Student: Here is a DNA-binding protein from an unclassified Bradyrhizobium, possibly just one domain, and an antibody Fv.

Target: MIDLIEGADGIAKFLFGEDTQRLRRQVYHLAESHDLPAFKIGNKLYARKARLAEWIEARENEAPSA

Starting design: VH: QVQLQESGPGLVKPSETLSLTCTVSGGSVSSGFYFWGWIRQPPGKGLEWIGSILGEENTFYNPSLKSRVTISVDTSKNQFSLKMNSMTAADTAVYYCARAIISVSSSDPSVLSYKINYWGQGTLVTVSS VL: QSALTQPPSVSGAPGQRVAISCTGSSANVELALNVHWYQQLPRTAPKLLIYGNKKRPSGVPDRFSGSQSGTSASLVITGLQPEDEADYFCQSREGSTVQPVFGTGTKVTVL

Backbone model:
């Protein structure tokens, strides 16, 4: 329940340890091009920490992007 | 499948700028998912992270080196580069380029860390007159 | 300032067990929660050996294992073989950043 991350800034902080305008753009890119599991409520982006961890785990074992 | 190859001079004079390039094959430097980084190792000593770049514009630098380091990407050549100003004898080291990805802990999936899964062969840079 | 501390060296005879500790400061508990290990054979680049404290990449023998407890992580080599003679580095993150911090390194000598 409390694992909800609010905003692209929150997601950037979780993934990269930093929240900059450039990293927020990177979050949107990952959501569009690499299936980062985020969803919108109104105008705002949200993600679940557990879903982000699953998404990372699925990708960390491999494989260069072809 | 991913291969990384460092290129650049092996000898640099004191106070001059080091310029190294890493050529990436088997993957795209501009994917926006992987961190492309530089790590160095003085002879007989440990590893020191210099910095990395994510995508084309998101740079991360070791605070102790930040004032004299620049990392950039050339997507047309599928390369990323290191420039380090004001070289001294203390900067003599083997320089590695590397690819990293965010990784999760097996004990706490919310604790993330870089995992360096590909390393170049390394290139020795000596700073000497 | 705060680094991951490793013993400078450990040794063992072929077939024996050696363990390498990797300890962060108490102020950096997260430093020990997501640890990767690299093997550096003589005159070669490091390669990933263990990640996420205890996961093995494909091709790494099961005689290499990792664990974590408190502010410390450990790499264990069982059935020590002559080709395991190398330097071993732990690596994690510093504080809240995901950026890497390396341990001081451990030389494993096979007697």
């Amino acid at each position: 329940m409390i694992d909800l991350i609010e905003g692209a800034d929150g997601i950037a902080k979780f993934l990269f340890g930093e929240d900059t305008q450039r990293l927020r753009r990177q979050v949107y890119h990952l959501a569009e091009s690499h299936d980062l599991p985020a969803f919108k409520i109104g105008n705002k982006l949200y993600a679940r920490k557990a879903r982000l961890a699953e998404w990372i785990e699925a990708r960390e074992n491999e494989a260069p992007s072809a | 499948q991913v291969q990384l190859q460092e290129s650049g001079p092996g000898l640099v004079k004191p106070s001059e700028t080091l310029s190294l390039t890493c050529t990436v094959s088997g993957g795209s430097v501009s994917s926006g998912f992987y961190f492309w980084g530089w790590i160095r190792q003085p002879p007989g000593k440990g590893l020191e992270w210099i910095g990395s770049i994510l995508g084309e514009e998101n740079t991360f630098y070791n605070p102790s080196l930040k004032s004299r380091v620049t990392i950039s990407v050339d997507t047309s050549k599928n390369q990323f580069s290191l420039k380090m100003n004001s070289m001294t004898a203390a900067d003599t080291a083997v320089y590695y380029c590397a690819r990293a990805i965010i990784s999760v802990s097996s004990s706490d999936p919310s604790v993330l860390s870089y995992k360096i899964n590909y390393w170049g062969q390394g290139t020795l840079v000596t700073v000497s007159s | 300032q705060s680094a991951l501390t490793q013993p400078p060296s450990v040794s063992g005879a072929p077939g024996q067990r050696v363990a390498i500790s990797c300890t962060g400061s108490s102020a950096n508990v997260e430093l020990a929660l997501n640890v990767h290990w690299y093997q550096q054979l003589p005159r070669t680049a490091p390669k990933l050996l263990i990640y996420g404290n205890k996961k093995r990449p494909s091709g790494v023998p099961d005689r290499f294992s990792g664990s974590q407890s408190g502010t410390s992580a450990s790499l264990v080599i069982t059935g020590l073989q002559p080709e395991d003679e190398a330097d071993y580095f732990c690596q994690s993150r510093e504080g809240s950043t995901v950026q890497p911090v390396f341990g001081t390194g451990t030389k494993v000598t096979v007697l």

How does the antibody sit?

Tutor: Structures and binding changes alike are computed by a model, not measured. Numbering runs sequentially along each chain; HC and LC mark the antibody's heavy and light chains, and unmarked residues are the target's. CDR-H1 reaches His34, Trp55 and Arg59, while CDR-H2 lies against Arg22, Leu23 and Gln26. CDR-H3 covers hydrophobic Phe14, Leu15, Phe16 and Ile56 and hydrogen-bonds to Glu60. LC Lys55 forms salt bridges with Glu57 and Glu60. This design is our first incumbent.

Student: What do HC p.Val104Ala and p.Tyr118Asp do to affinity?

Tutor: They are predicted to lower it. In CDR-H3, HC Ala104 keeps the backbone hydrogen bond to Glu60 but loses valine's packing against Ala53, Ile56 and Glu57. HC Asp118 meets Ser65, where tyrosine grazed Pro64. The lost packing is a plausible cause, though neither change is isolated.

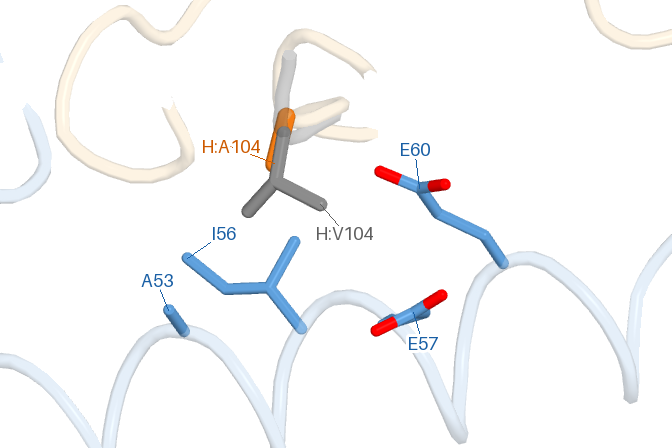
HC p.Val104Ala beside target Ala53, Ile56, Glu57 and Glu60, with the old side chain gray, the new orange and the target blue. The close-ups each come from a single predicted structure, whose polar contacts are dashed; some don't hold up in repeat predictions, and the text doesn't count them.

Student: Do HC p.Glu57Ala and p.Asn58Leu, in CDR-H2, weaken or strengthen the grip?

Tutor: They weaken it, in the model. HC Ala57 gives up salt bridges to Arg22 and Arg25, retaining only a backbone hydrogen bond. HC Leu58 adds Gln26 to asparagine's packing partners, Arg22 and Leu23. Neither change can be singled out.

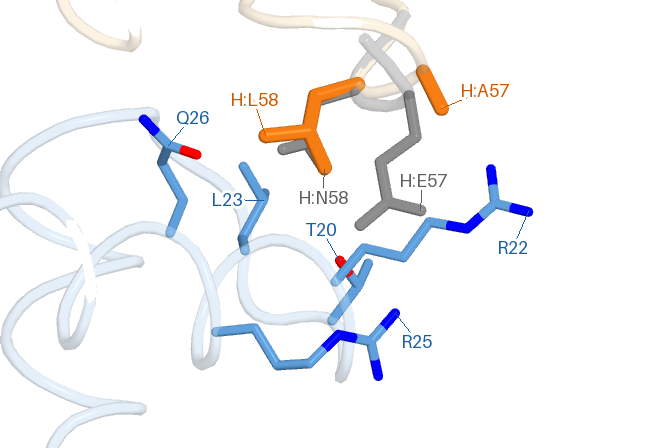
HC p.Glu57Ala and p.Asn58Leu near target Arg22, Leu23, Arg25 and Gln26.

Student: Can a mutant with HC p.Phe60Met and p.Ser103Val out-bind the incumbent?

Tutor: No, it is predicted to fall far short. HC Phe60 rested against Glu18 and Leu23, and HC Ser103 hydrogen-bonded to Glu60, which valine's side chain cannot do. The mutant has no reliable pose, so its contacts are unknown.

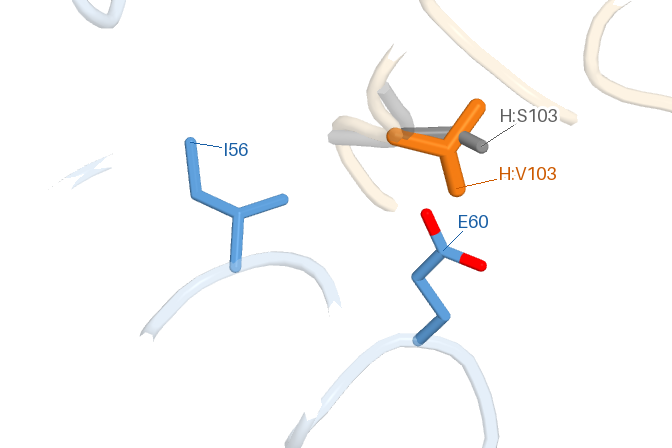
HC p.Ser103Val beside target Ile56 and Glu60.

Student: Say we introduce HC p.Gly27Pro, p.Ser103Arg and p.Asn117Ser with LC p.Tyr51Arg. Gain, loss or no real change?

Tutor: A large predicted loss, with the placement uncertain. HC Gly27 and Asn117 had no stable contacts, but HC Ser103 and LC Tyr51 both engaged Glu60. Arginines might complement that acid, yet their bulk may be hard to accommodate.

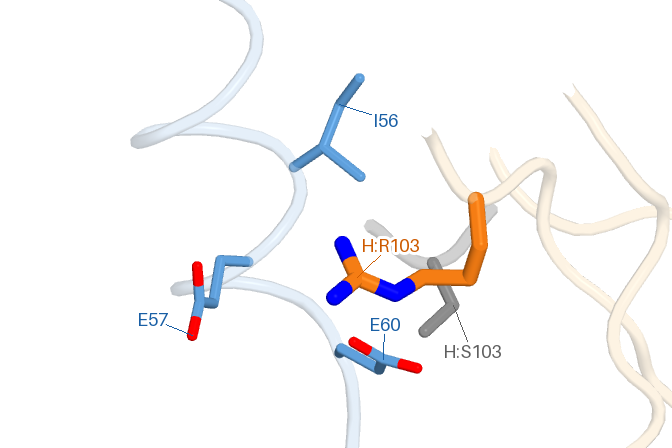
HC p.Ser103Arg near target Ile56, Glu57 and Glu60.

Student: Which binds more tightly, the incumbent or HC p.Glu57Gln with p.Asn58Tyr?

Tutor: The incumbent, by a wide computed margin. Glutamine removes the charge facing Arg22 and Arg25, and tyrosine brings a large ring where asparagine met Leu23. Crowding is possible, but there is no trustworthy pose to show it.

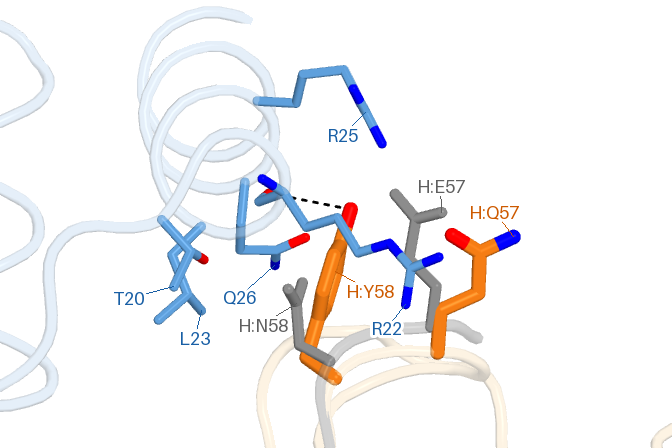
HC p.Glu57Gln and p.Asn58Tyr near target Arg22, Leu23, Arg25 and Gln26.

Student: Would you expect HC p.Arg99Leu to help engagement?

Tutor: Yes, it is predicted to help, and becomes the incumbent. At the base of CDR-H3, arginine only brushed Glu62; leucine packs against Pro64, whose nonpolar ring probably suits it. The target's tail also gains hydrogen bonds, from HC Ser28 to Ser65 and HC Tyr34 to Glu62, although contacts with His34 are lost.

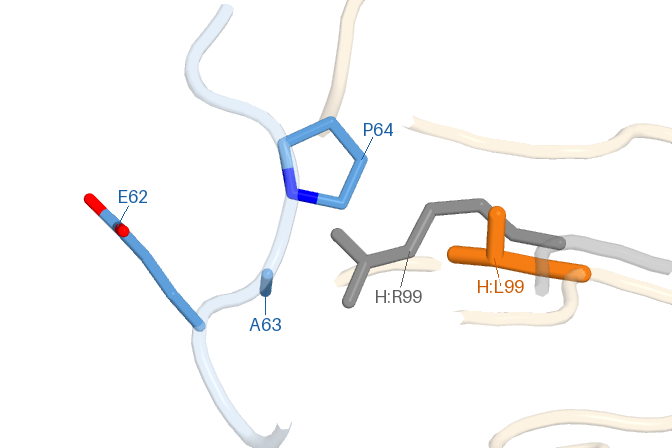
HC p.Arg99Leu beside target Glu62, Ala63 and Pro64.

Student: What do HC p.Leu54Met and p.Leu112Tyr do to affinity?

Tutor: They sharply lower predicted affinity. HC Met54 keeps leucine's partners, Phe16 and Gln26. HC Tyr112 hydrogen-bonds to the Phe14 and Leu15 backbones but leaves Ile56, and elsewhere bonds to Arg25, Gln26 and Asn61 disappear. Tyrosine may be too bulky for this hydrophobic patch.

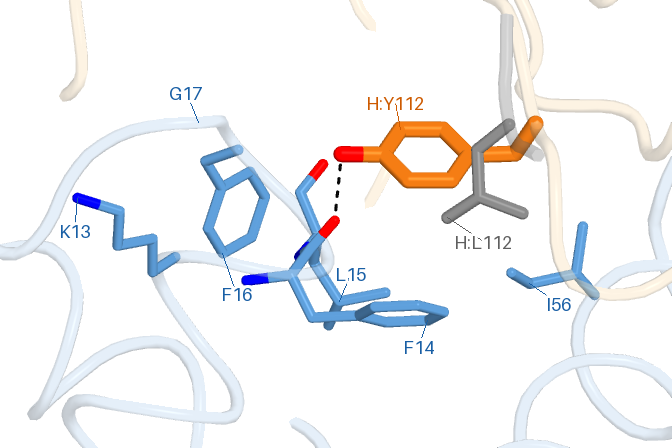
HC p.Leu112Tyr among target Phe14, Leu15, Phe16 and Ile56.

Student: Do HC p.Leu54Glu, p.Ile102Arg, p.Leu112Val and p.Lys115Glu weaken or strengthen the grip?

Tutor: They greatly weaken it in the prediction, which settles on no dependable pose. Charges replace two hydrophobic side chains that touched Phe16, and an acid replaces the lysine against Glu60. Buried charge or repulsion could be responsible. Valine also shortens the side chain facing Phe14, Leu15 and Ile56.

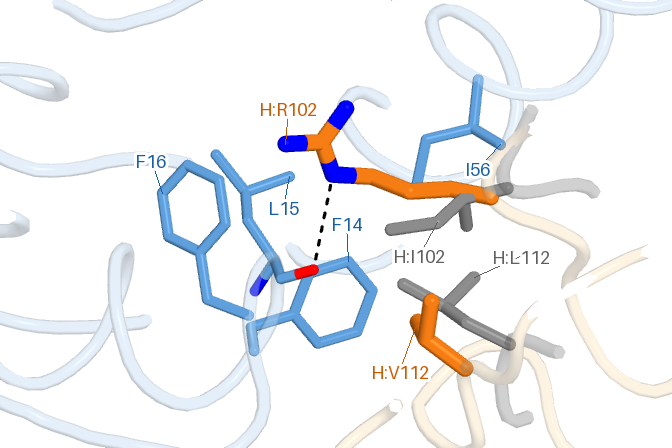
HC p.Ile102Arg and p.Leu112Val near target Phe14, Leu15, Phe16 and Ile56.

Student: Can HC p.Ile101Val with p.Leu112Val out-bind the incumbent?

Tutor: No, the model has them about tied, so the incumbent stays. HC Val101 still rests on Glu60. HC Val112 keeps Phe14 but releases Leu15 and Ile56, while HC Ile102 picks up Leu15, perhaps compensating.

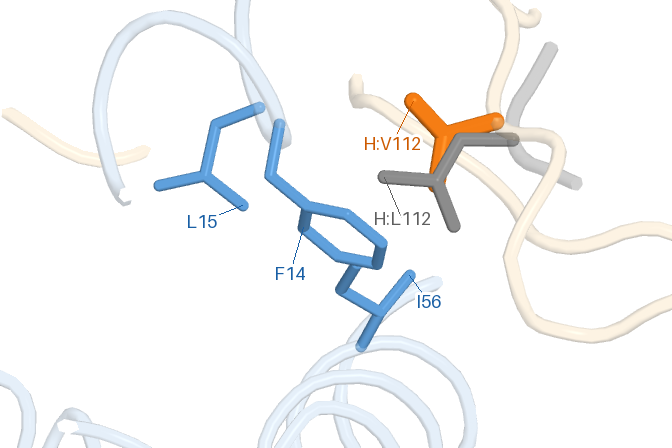
HC p.Leu112Val beside target Phe14, Leu15 and Ile56.

Student: With HC p.Ser28Asp and p.Phe60Met, gain, loss or no real change?

Tutor: A large computed loss. HC Asp28 preserves the backbone bond to Ser65. HC Met60 retains Leu23 but loses Glu18, and HC Lys115 loses some contact with Glu60 and Asn61. Both mutants with this methionine fare badly, suggesting the broad aromatic ring matters, though it never changes alone.

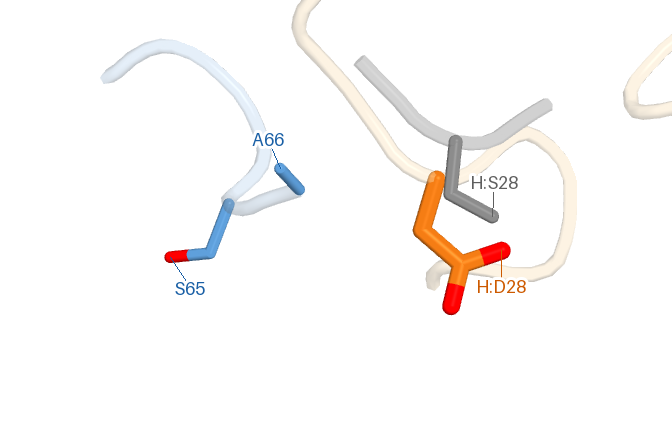
HC p.Ser28Asp beside target Ser65 and Ala66.

Student: Which binds more tightly, the incumbent or HC p.Tyr34Ile with p.Ser103Lys?

Tutor: The incumbent is strongly favored in the prediction, and the mutant's pose is unresolved. HC Tyr34 lay along Glu62, Ala63 and Pro64 and hydrogen-bonded to the tail's backbone; isoleucine has neither ring nor hydroxyl. Lysine again enlarges HC Ser103, beside Glu60. Either could hurt.

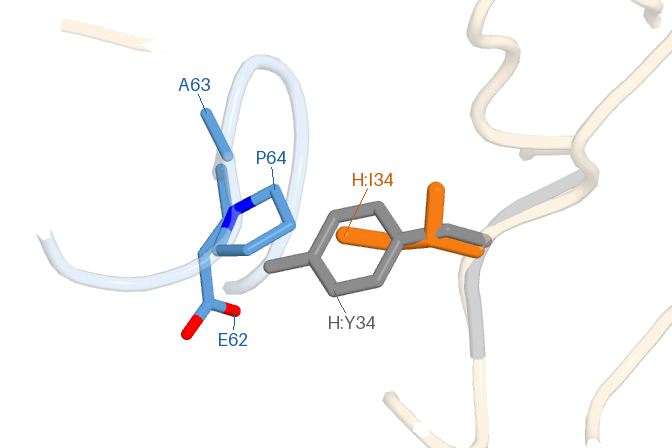
HC p.Tyr34Ile beside target Glu62, Ala63 and Pro64.

Student: Should HC p.Asn58Gln and p.Asn117Arg help engagement?

Tutor: No, they are expected to hinder it badly. HC Gln58 trades Arg22 packing for a hydrogen bond to Thr20, and HC Arg117 bonds to the Asn61 backbone, which asparagine hardly reached. But HC Tyr34 and Ser103 lose contacts, so the longer side chains may displace their neighbors.

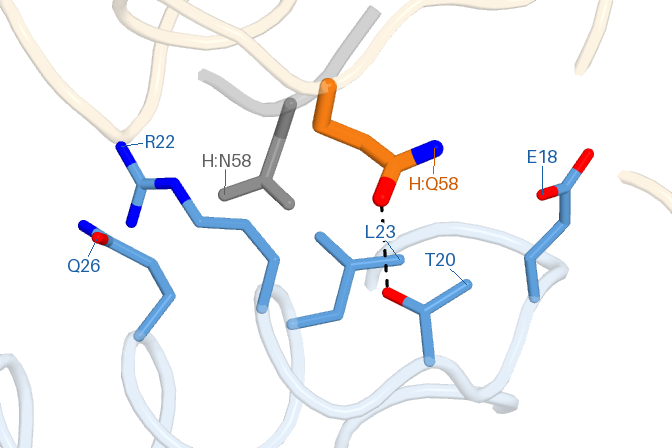
HC p.Asn58Gln near target Thr20, Arg22, Leu23 and Gln26.

Student: What do HC p.Ile102Leu and p.Leu112Val do to affinity?

Tutor: They raise predicted affinity, giving a new incumbent. HC Leu102 only skims Leu15, Ile56 and Glu60, where isoleucine packed against Phe16 and Ile56. HC Val112 keeps Phe14 and Ile56. These lighter contacts don't explain the gain, but HC Asn58 now hydrogen-bonds to Gln26 and the Leu23 backbone, so the antibody may seat better overall.

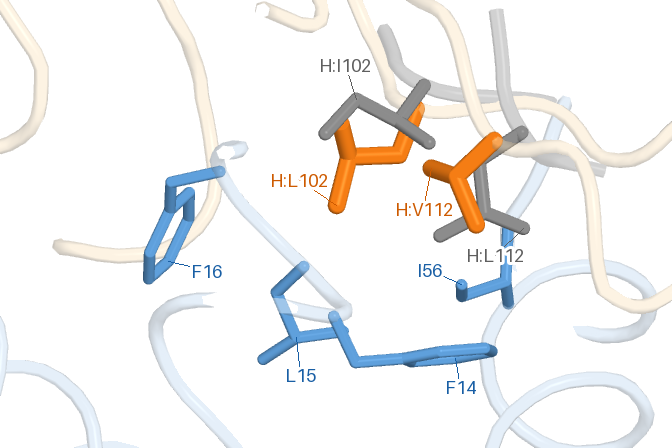
HC p.Ile102Leu and p.Leu112Val among target Phe14, Leu15, Phe16 and Ile56.

Student: Does HC p.Leu102Val weaken or strengthen the grip?

Tutor: It weakens the modelled grip. Valine packs against Ile56, yet HC Asn58 loses both hydrogen bonds and HC Leu54 leaves Gln26. This single change suggests that side-chain shape here influences how CDR-H2 sits.

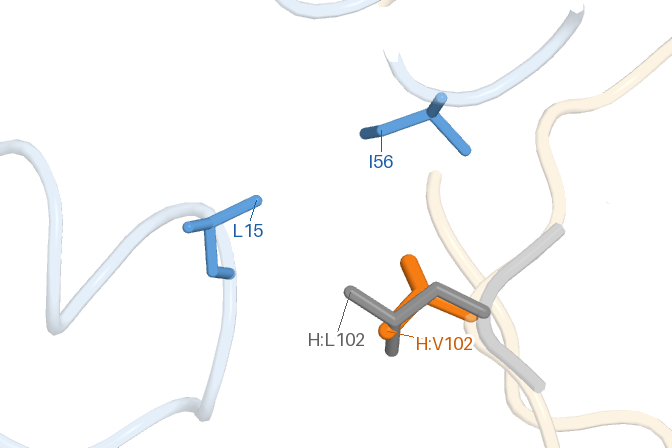
HC p.Leu102Val beside target Leu15 and Ile56.

Student: Can HC p.Ala100Glu and p.Tyr114Gln with LC p.Val98Ser and p.Pro100Leu out-bind the incumbent?

Tutor: Yes, in the prediction, and all four carry forward. In CDR-L3, LC Ser98 swaps valine's packing on Phe16 for a hydrogen bond to its backbone. LC Arg93 newly packs on Phe16 and bonds to the Leu15 backbone. The other three positions make no lasting contact before or after. Satisfying those backbone groups may help, but no single change earns the credit.

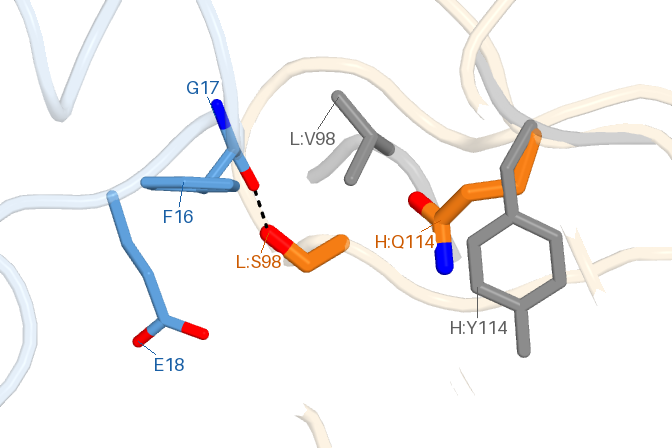
LC p.Val98Ser and HC p.Tyr114Gln near target Phe16, Gly17 and Glu18, with the old binder laid onto the new pose.

Student: With HC p.Glu57Lys, gain, loss or no real change?

Tutor: No real predicted change, so the incumbent stands. The Arg25 salt bridge and Arg22 packing give way to a backbone hydrogen bond with Arg22. Since even charge reversal is tolerated, that bridge probably contributes little.

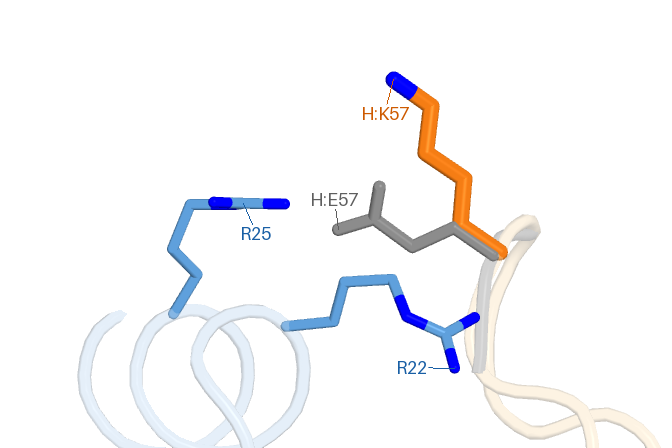
HC p.Glu57Lys beside target Arg22 and Arg25.

Student: Which binds more tightly, the incumbent or HC p.Asn58Asp with p.Tyr118Ile?

Tutor: The incumbent, according to the model. HC Asp58 keeps the Gln26 bond but loses Arg22 packing and the Leu23 backbone bond, plausibly because it lacks asparagine's donor group. HC Ile118 packs against Pro64 and Ser65, where tyrosine grazed Ala63, but HC Ser28 loses its bond to Ser65.

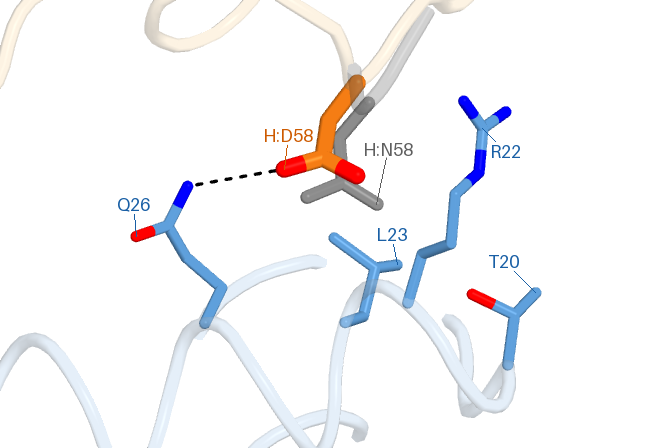
HC p.Asn58Asp near target Thr20, Arg22, Leu23 and Gln26.

Student: Which design is best overall?

Tutor: The one carrying HC p.Arg99Leu, p.Ala100Glu, p.Ile102Leu, p.Leu112Val and p.Tyr114Gln, with LC p.Val98Ser and p.Pro100Leu. It is predicted to bind far better than the start, with a confidently modelled interface.

Final design: VH: QVQLQESGPGLVKPSETLSLTCTVSGGSVSSGFYFWGWIRQPPGKGLEWIGSILGEENTFYNPSLKSRVTISVDTSKNQFSLKMNSMTAADTAVYYCALEILSVSSSDPSVVSQKINYWGQGTLVTVSS VL: QSALTQPPSVSGAPGQRVAISCTGSSANVELALNVHWYQQLPRTAPKLLIYGNKKRPSGVPDRFSGSQSGTSASLVITGLQPEDEADYFCQSREGSTSQLVFGTGTKVTVL

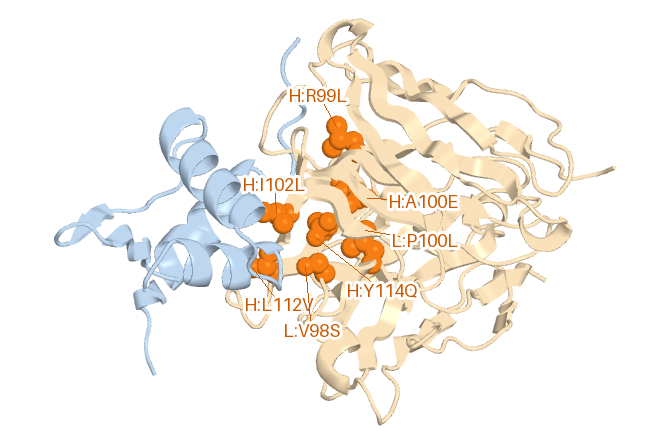
The final complex, with the target pale blue, the binder pale orange and side chains that differ from the start as orange spheres.

Student: What does this target want from a binder?

Tutor: The predictions favor aliphatic side chains on the patch around Phe14, Leu15 and Ile56: HC Leu102, Val104 and Val112. Beside it, they favor hydrogen-bond donors for the Leu15 and Phe16 backbones, as LC Arg93 and Ser98 provide. The tail around Pro64 suits nonpolar HC Leu99 and aromatic HC Tyr34. Leu23 and Gln26 suit the short amide of HC Asn58, flanked by hydrophobic HC Leu54 and Phe60. Glu60 is held by small HC Ser103 and positive HC Lys115 and LC Lys55, while the charge at HC position 57 seems negotiable.

They disfavor charge or bulk on the hydrophobic patch, enlarging HC Ser103, replacing HC Asn58 and losing the rings of HC Tyr34 or Phe60, though these warnings all rest on combined changes.